Student: The target is a LytTR family transcriptional regulator from an Acidobacteriota bacterium.

Target sequence: MRRVLEEVRSAAAPPKYLKRLAVKNASHTFILQTDEIDWIGAAGNYVELHVGRETHLIRERLSHLEQKLDPEKFARVHRSTIVRVERIKTLHPLFNGDYLIVLHTGAKLNASRIYQEKLLSLLTE

Starting antibody Fv: VH: EVKLVESGGGLVKPGGSLKLSCTASGINVRLHEMSWVRQIPEKRLEWVASIDTEGNIYYPDSVKGRFTISRDNVRNILYLQMSSLRSEDTALYYCARRIFFEYWGQGTLVTVSS VL: DIVMTQAAFSNPVTLGTSASISCRSTKSLQRPNQPITLYWYLQKPGQSPQLLIYQVSNRASGVPDRFSSSGSGTDFTLRISRVEAEDVGVYYCAQDLGVTATFGGGTKLEIK

Predicted complex (target, then binder):
């Protein structure tokens, strides 16, 4: 029984993508579910996790966090931003070939041409 | 080519009602956040109503409770129902697409006078 | 609401020279990692407003490169190099940070 359970655990793939984040503030650490996040912004050696009207900071690089997040749900849209695709309300083409993203919360984010291909493919599926 | 054409303006007494229409072509009003913006003659522009792609509706306090924005997605028409009109509502009323306010009609004049 | 303030008239300019138009907001329009939603419009006599500049510094399609704009925080400037007679009109700034969009009072371009 123990060997079967260990074999099942070792054969079970770990979660492929990050499901939770530990967020540290001045007084304590709490757990944020990635499905609560609307979008993520770069802030020097930190990233901003935008959850409704709240913003939480964690020490992380945007590119590193991008690799941990589910690429079917999150898209890098700018060198400084990642968006949760299902939170997008509208996508508006700009005159210079970029897009303006409007989220259901009303947040407005630019999507640059370099990053837009993945975003557009996810929206057409 | 985007074209917005407002109509329904006219002279109305204080306390009266008026319904404005904006006929759109070249864009689909259901796919964009659409707005009414008014211009007091030779003066400021004032946003007065928006309806977004999900049907959420927004007003400033100056017209809330008196104005109602709506749309007919089949006929591609944006409406503004105005009631309890006041002299300070006298203005040229434009419909516009809210993202940048880049498309405007020619406007329809509403005059509220005794 | 965020109040956008402009002087009613520009300093008078000679055709072919530069003009500058200022716009100030009562609250910073800057949000981290978000574009500054500040716009410039020209309203020529008898016409509807025409978008010139979006997001502080980007020209709309068909706008000549003699129009430029810069600024941050609460202070923004539209610059017109080589002013032409067709540039006559009223210039508006606007912000669309949240639910309420607000426009400046407009600045009339004066030519000597």
């Amino acid at each position: 029984m123990r060997r079967v359970l260990e074999e099942v655990r070792s054969a079970a793939a770990p979660p492929k993508y990050l499901k939770r984040l530990a967020v540290k503030n001045a007084s304590h650490t709490f757990i944020l579910q990635t499905d609560e996040i609307d979008w993520i912004g770069a802030a020097g050696n930190y990233v901003e996790l935008h959850v409704g009207r709240e913003t939480h900071l964690i020490r992380e690089r945007l590119s590193h966090l991008e690799q941990k997040l589910d690429p079917e749900k999150f898209a890098r849209v700018h060198r400084s931003t990642i968006v949760r695709v299902e939170r997008i309300k509208t996508l508006h083409p700009l005159f210079n070939g970029d897009y303006l993203i409007v989220l259901h919360t009303g947040a407005k984010l630019n999507a640059s041409r370099i990053y837009q291909e993945k975003l557009l493919s996810l929206l057409t599926e | 080519e985007v074209k917005l054409v407002e109509s329904g303006g006219g002279l109305v007494k204080p306390g009266g009602s008026l319904k404005l229409s904006c006929t759109a072509s070249g864009i689909n009003v259901r796919l964009h956040e659409m707005s009414w913006v008014r211009q007091i003659p030779e003066k400021r522009l004032e946003w007065v109503a928006s309806i977004d792609t999900e049907g959420n509706i927004y007003y400033p306090d100056s017209v809330k409770g008196r104005f109602t924005i709506s749309r007919d997605n089949v006929r591609n028409i944006l409406y503004l129902q105005m009631s309890s009109l006041r002299s300070e509502d006298t203005a040229l009323y434009y419909c516009a697409r809210r993202i940048f306010f880049e498309y405007w009609g020619q406007g329809t004049l509403v005059t509220v006078s005794s | 609401d965020i109040v956008m303030t402009q002087a009613a008239f520009s300093n008078p300019v000679t055709l072919g020279t530069s003009a500058s138009i200022s716009c100030r907001s009562t609250k910073s329009l800057q949000r981290p990692n978000q574009p500054i939603t500040l716009y410039w419009y020209l309203q020529k006599p008898g016409q509807s407003p025409q978008l010139l500049i979006y997001q502080v510094s980007n020209r709309a399609s068909g706008v000549p490169d003699r129009f430029s704009s810069s600024g941050s925080g609460t202070d923004f400037t539209l610059r017109i190099s080589r002013v032409e007679a067709e540039d006559v009109g009223v210039y508006y700034c606007a912000q669309d940070l949240g639910v309420t969009a607000t426009f400046g009072g407009g600045t009339k371009l004066e030519i000597k």

Tutor: Every structure and outcome here is a computer prediction, with no experimental confirmation.

Student: With the heavy chain (HC) and light chain (LC) each numbered sequentially, what does HC D52L/Y58K do?

Tutor: It is predicted to diminish binding. HC Asp52 forms a salt bridge with target Lys89, which HC Tyr58 only grazes, and neither replacement keeps a steady contact. HC Glu54 also loses its hold on target Lys89 and His104. Removing an acid and adding a base near a lysine plausibly hurts, though the two effects cannot be separated.

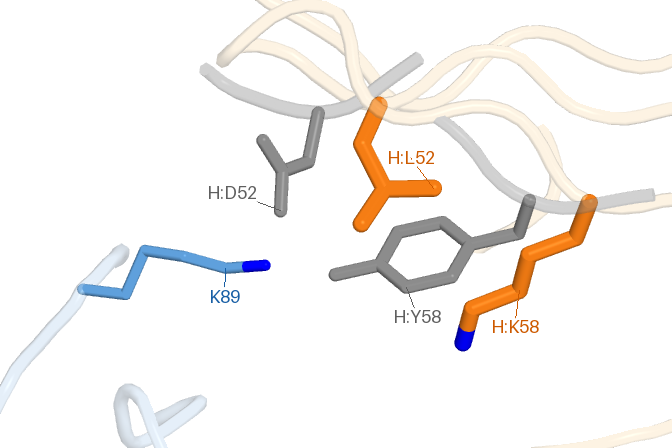
HC D52L/Y58K near target Lys89, with old side chains gray, new ones orange and target residues blue. Only one of the repeated predictions is pictured each time, with dashes for its possible hydrogen bonds; the text follows the consensus of the predictions, so the two can differ.

Student: What about LC N58G?

Tutor: This variant scores above the start and becomes the parent. Neither residue at this CDR-L2 position contacts the target steadily, but HC Phe100 now packs against target Phe95. Glycine's flexibility may help indirectly.

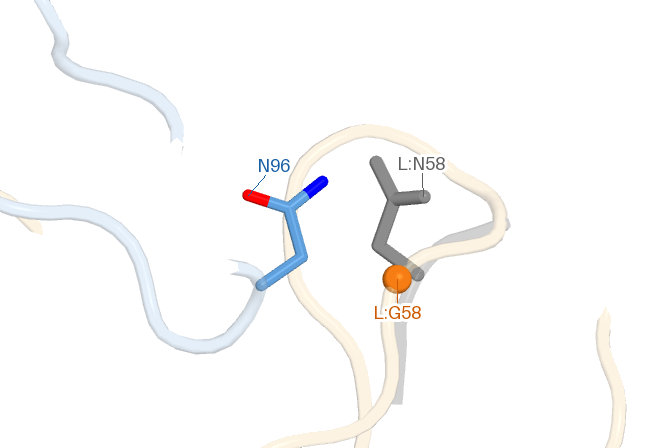
LC N58G beside target Asn96.

Student: And LC A60M, in the same loop?

Tutor: It is computed to be unfavorable, so Ala60 stays. Both side chains pack against target Phe95, but with methionine, HC Phe100 and LC Leu51 lose that ring. LC Tyr54 gains a hydrogen bond to its backbone, while LC Asp96 loses one to target Lys108. The longer side chain may crowd its neighbors.

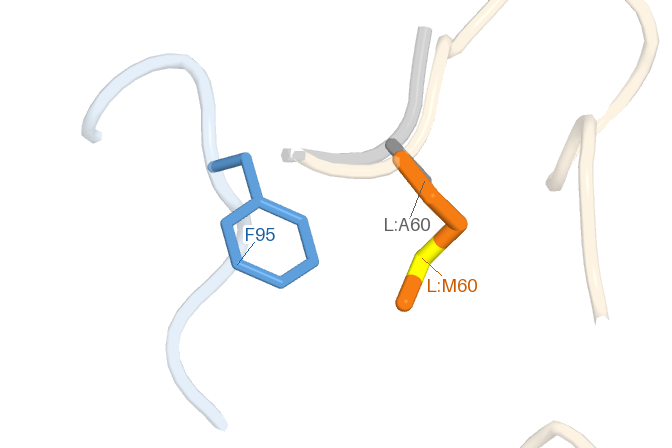
LC A60M with target Phe95.

Student: How does the framework mutation LC Y54E fare?

Tutor: It scores below the parent. Glutamate keeps tyrosine's contacts with target Leu94 and Phe95 and adds a hydrogen bond to the Phe95 backbone. However, HC Ile99 loses target Leu100, and HC Phe100 loses Phe95. A charge probably suits this hydrophobic patch less well than a ring does.

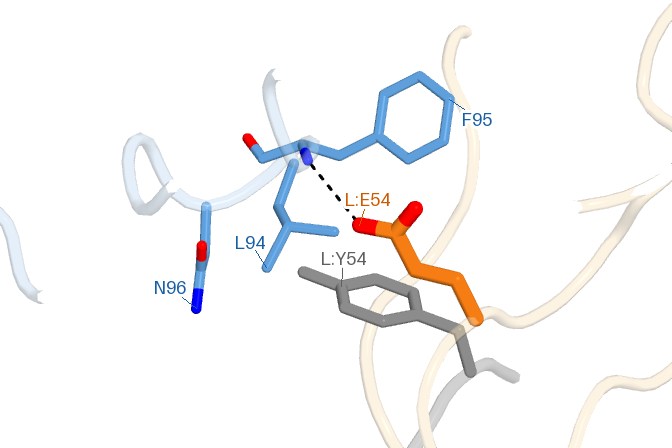
LC Y54E with target Leu94, Phe95 and Asn96.

Student: What happens with LC Y54W/D96Y?

Tutor: It is predicted to diminish binding sharply. The parent has LC Tyr54 against target Leu94 and Phe95, and LC Asp96 making a salt bridge and a backbone hydrogen bond with target Lys108. The variant cannot be placed reliably, so its contacts are unknown. Added bulk or the missing charge could be responsible.

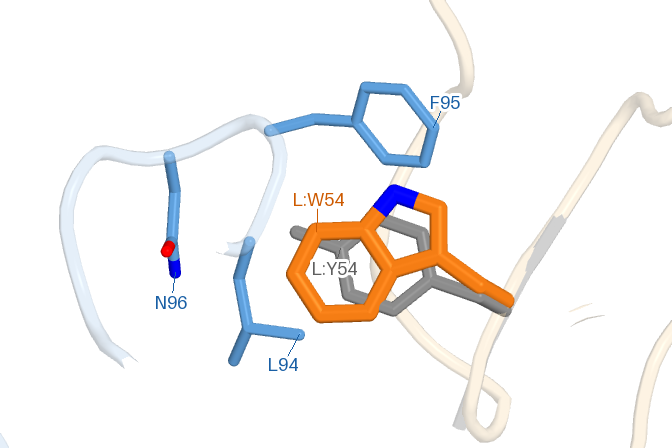
LC Y54W with target Leu94, Phe95 and Asn96, the variant overlaid on the parent's pose.

Student: And LC Q55A?

Tutor: That is computed to be favorable, and it becomes the parent. Glutamine's hydrogen bond to target Asn110 gives way to alanine packing against target Leu100, and the antibody shifts. HC Leu31 and His32 now hydrogen-bond to target Lys89, while HC Asp52 and Glu54 let go of it. HC Ile99 also reaches target Val102. The gain may belong to the whole rearrangement.

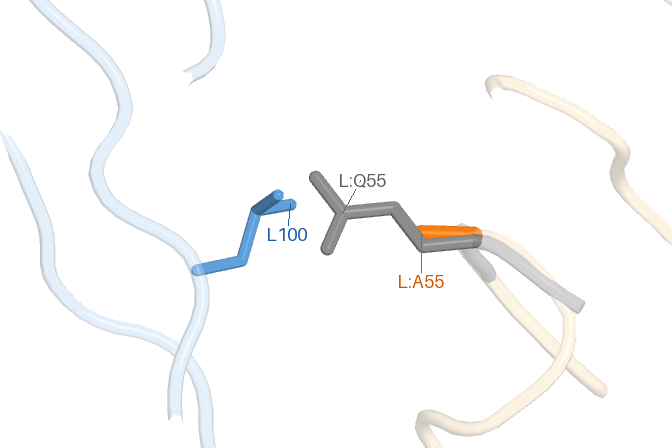
LC Q55A with target Leu100, the earlier binder overlaid on the new pose.

Student: What does LC P32R/G58N/G98D do?

Tutor: It scores far below the parent. LC Arg32 reaches target Ala43 and forms a salt bridge with target Glu48, where proline had no steady contact. LC position 58 still only brushes the target, and position 98 holds nothing. Meanwhile, the HC Leu31 and His32 bonds to target Lys89 disappear, as does LC Ile53's packing on target Phe95. A new salt bridge does not guarantee a net gain.

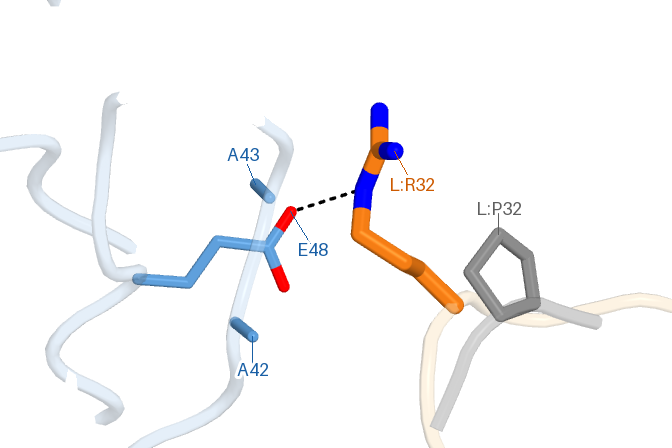
LC P32R with target Ala42, Ala43 and Glu48.

Student: And LC G98D alone?

Tutor: It is computed to be unfavorable, though less so than the triple mutation, so Gly98 stays. Neither residue contacts the target steadily, leaving the loss unexplained. Glycine may support the shape of CDR-L3.

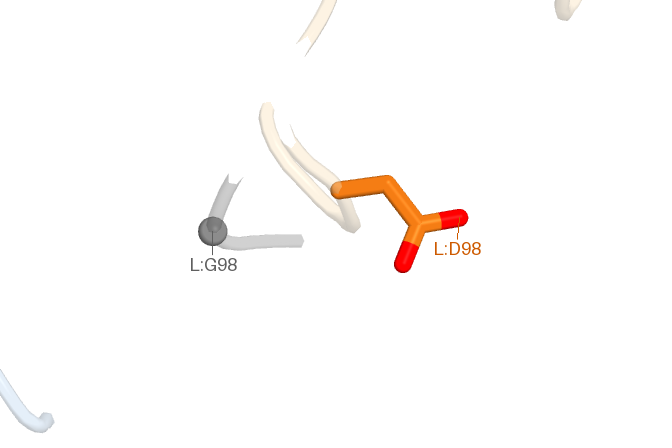
LC G98D, with no target residue close enough to draw.

Student: How about HC F100L with LC A55Q?

Tutor: The pair is predicted to boost binding and is carried forward. HC Phe100 lay against target His92, Leu100 and Lys108, whereas the leucine meets target Leu94 and Phe95. The pose shifts again: LC Gln55 regains target Asn110, and HC Asp52 and Glu54 take back target Lys89 from HC Leu31 and His32.

This variant differs from the earlier, lower-scoring LC N58G parent only by HC F100L. With Gln55 present, then, leucine is preferred, perhaps because it fits the hydrophobic patch more easily.

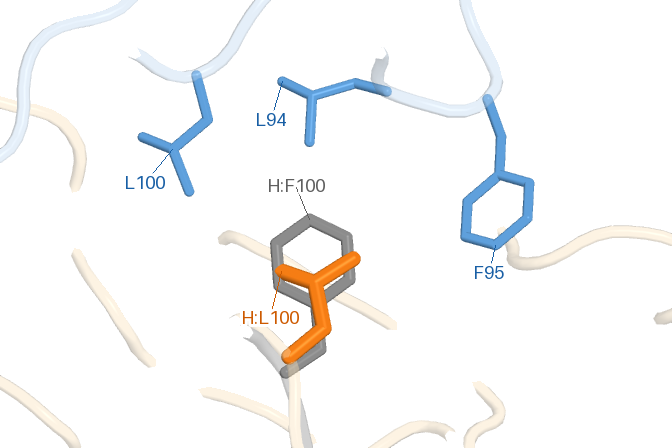
HC F100L with target Leu94, Phe95 and Leu100, the earlier binder overlaid on the new pose.

Student: What comes of LC R59K/S61G?

Tutor: It scores level with the parent, which stays. Position 59 skims target Phe95 with either base, and removing the serine side chain loosens contact with the same ring. That contact seems to matter little.

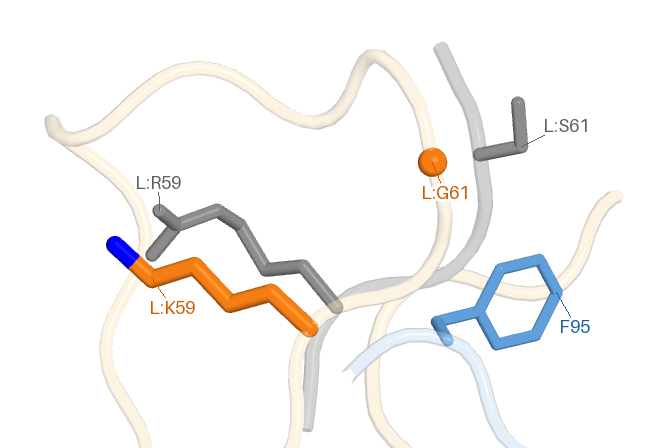
LC R59K/S61G with target Phe95.

Student: And LC R59I?

Tutor: Predicted binding is essentially unchanged, so arginine remains. Isoleucine also only grazes target Phe95, suggesting that this position is too peripheral for its charge to count.

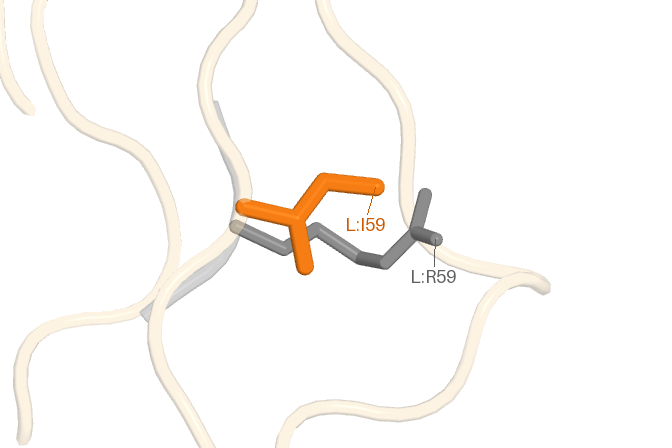
LC R59I, with no target residue close enough to draw.

Student: What about LC P35E, in CDR-L1?

Tutor: It is computed to be strongly unfavorable. Proline rests against target Lys108, Leu109 and Asn110, but glutamate keeps only Asn110 and makes no salt bridge with the lysine. LC Asn33 trades target Ser80 and Thr81 for a hydrogen bond to Glu48, and LC Tyr54 loses its bond to the target Asn96 backbone. This site seems to prefer a compact, nonpolar residue.

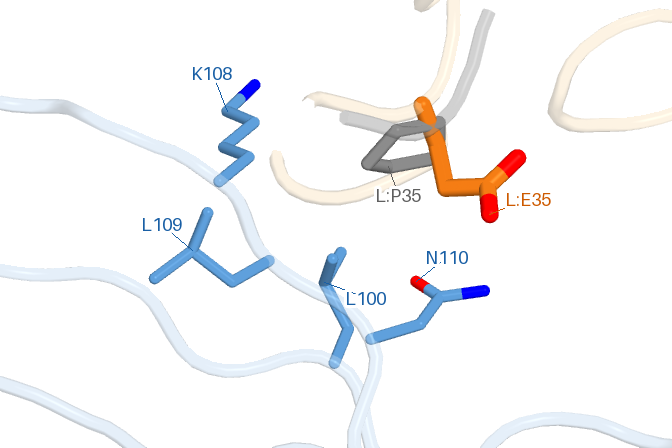
LC P35E with target Leu100, Lys108, Leu109 and Asn110.

Student: And HC T53L with LC N33W/P35V?

Tutor: This variant scores above the parent and replaces it. HC Leu53 keeps threonine's contact with target Thr90 and adds Lys89. LC Trp33 retains asparagine's contacts with target Trp39, Gly41, Thr81 and the Ala42 backbone, loses the Ser80 hydrogen bond, and spreads onto Glu48 and His50.

LC Val35 keeps proline's partners, adds target Leu100, and forms a backbone-to-backbone hydrogen bond with target Lys108. Unlike proline, valine has an amide hydrogen to donate. LC Gln55 loses its bond to target Asn110. Broader packing plausibly explains the gain, but no single mutation can take the credit.

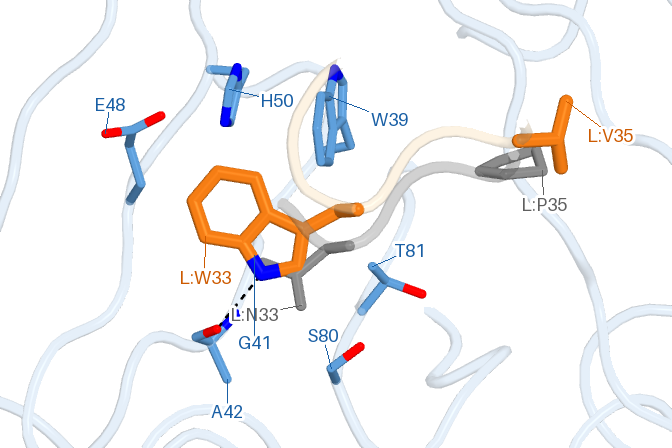
LC N33W/P35V with target Trp39, Gly41, Ala42, Glu48, His50, Ser80 and Thr81.

Student: What does HC D52F/E54R with LC W33Y do?

Tutor: It is predicted to diminish binding greatly. HC Phe52 touches target Lys89 without aspartate's salt bridge, while HC Arg54 barely reaches that lysine and loses the hydrogen bond to target His104. LC Tyr33 no longer covers target His50 or Thr81. HC Leu53 also loses its contacts, although HC Glu33 and Ile99 pick up target Thr90. Both the lost acids and the smaller ring may contribute.

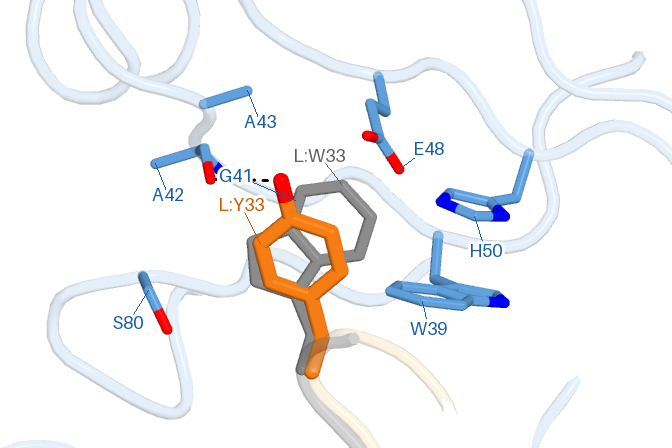
LC W33Y with target Trp39, Gly41, Ala42, Ala43, Glu48, His50 and Ser80.

Student: And HC I99V?

Tutor: It is computed to be about neutral, so isoleucine stays. The shorter valine keeps target His92 but loses target Leu100, apparently a dispensable contact.

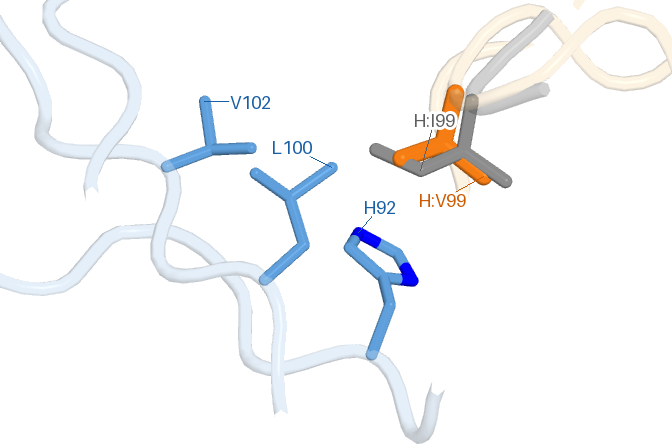
HC I99V with target His92, Leu100 and Val102.

Student: Which design is best overall?

Tutor: The one carrying HC T53L/F100L and LC N33W/P35V/N58G. It scores far above the start, with a confidently predicted interface.

Its sequence is: VH: EVKLVESGGGLVKPGGSLKLSCTASGINVRLHEMSWVRQIPEKRLEWVASIDLEGNIYYPDSVKGRFTISRDNVRNILYLQMSSLRSEDTALYYCARRILFEYWGQGTLVTVSS VL: DIVMTQAAFSNPVTLGTSASISCRSTKSLQRPWQVITLYWYLQKPGQSPQLLIYQVSGRASGVPDRFSSSGSGTDFTLRISRVEAEDVGVYYCAQDLGVTATFGGGTKLEIK

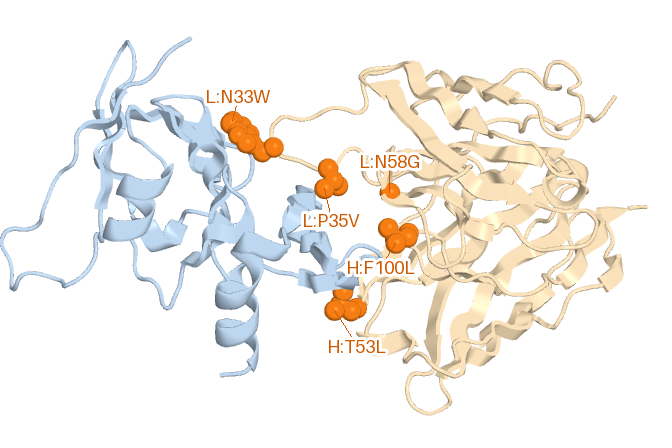
The final complex, with the target pale blue, the binder pale orange and side chains that differ from the start as orange spheres.

Student: So what does this target want from a binder?

Tutor: The predictions favor acids facing its lysines: HC Asp52 and Glu54 at target Lys89, and LC Asp96 at target Lys108. That evidence comes from combined mutations, and a shifted pose can manage without the HC pair's contacts.

They also favor nonpolar packing. A broad aromatic at LC 33 covers the surface around target Trp39 and His50, and a compact valine at LC 35 pairs with the target Lys108 backbone. HC Leu53 meets target Thr90, while aliphatic residues at HC 99 and 100 meet target His92. Around target Leu94 and Phe95, tyrosine suits LC 54 and small alanine suits LC 60.

Glycine is preferred at LC 58 and 98 despite making no steady contact, whereas LC 59 and 61 appear tolerant. The changes to avoid are glutamate at LC 35 or 54, extra bulk at LC 60, and combinations that strip the acids from the target's lysines.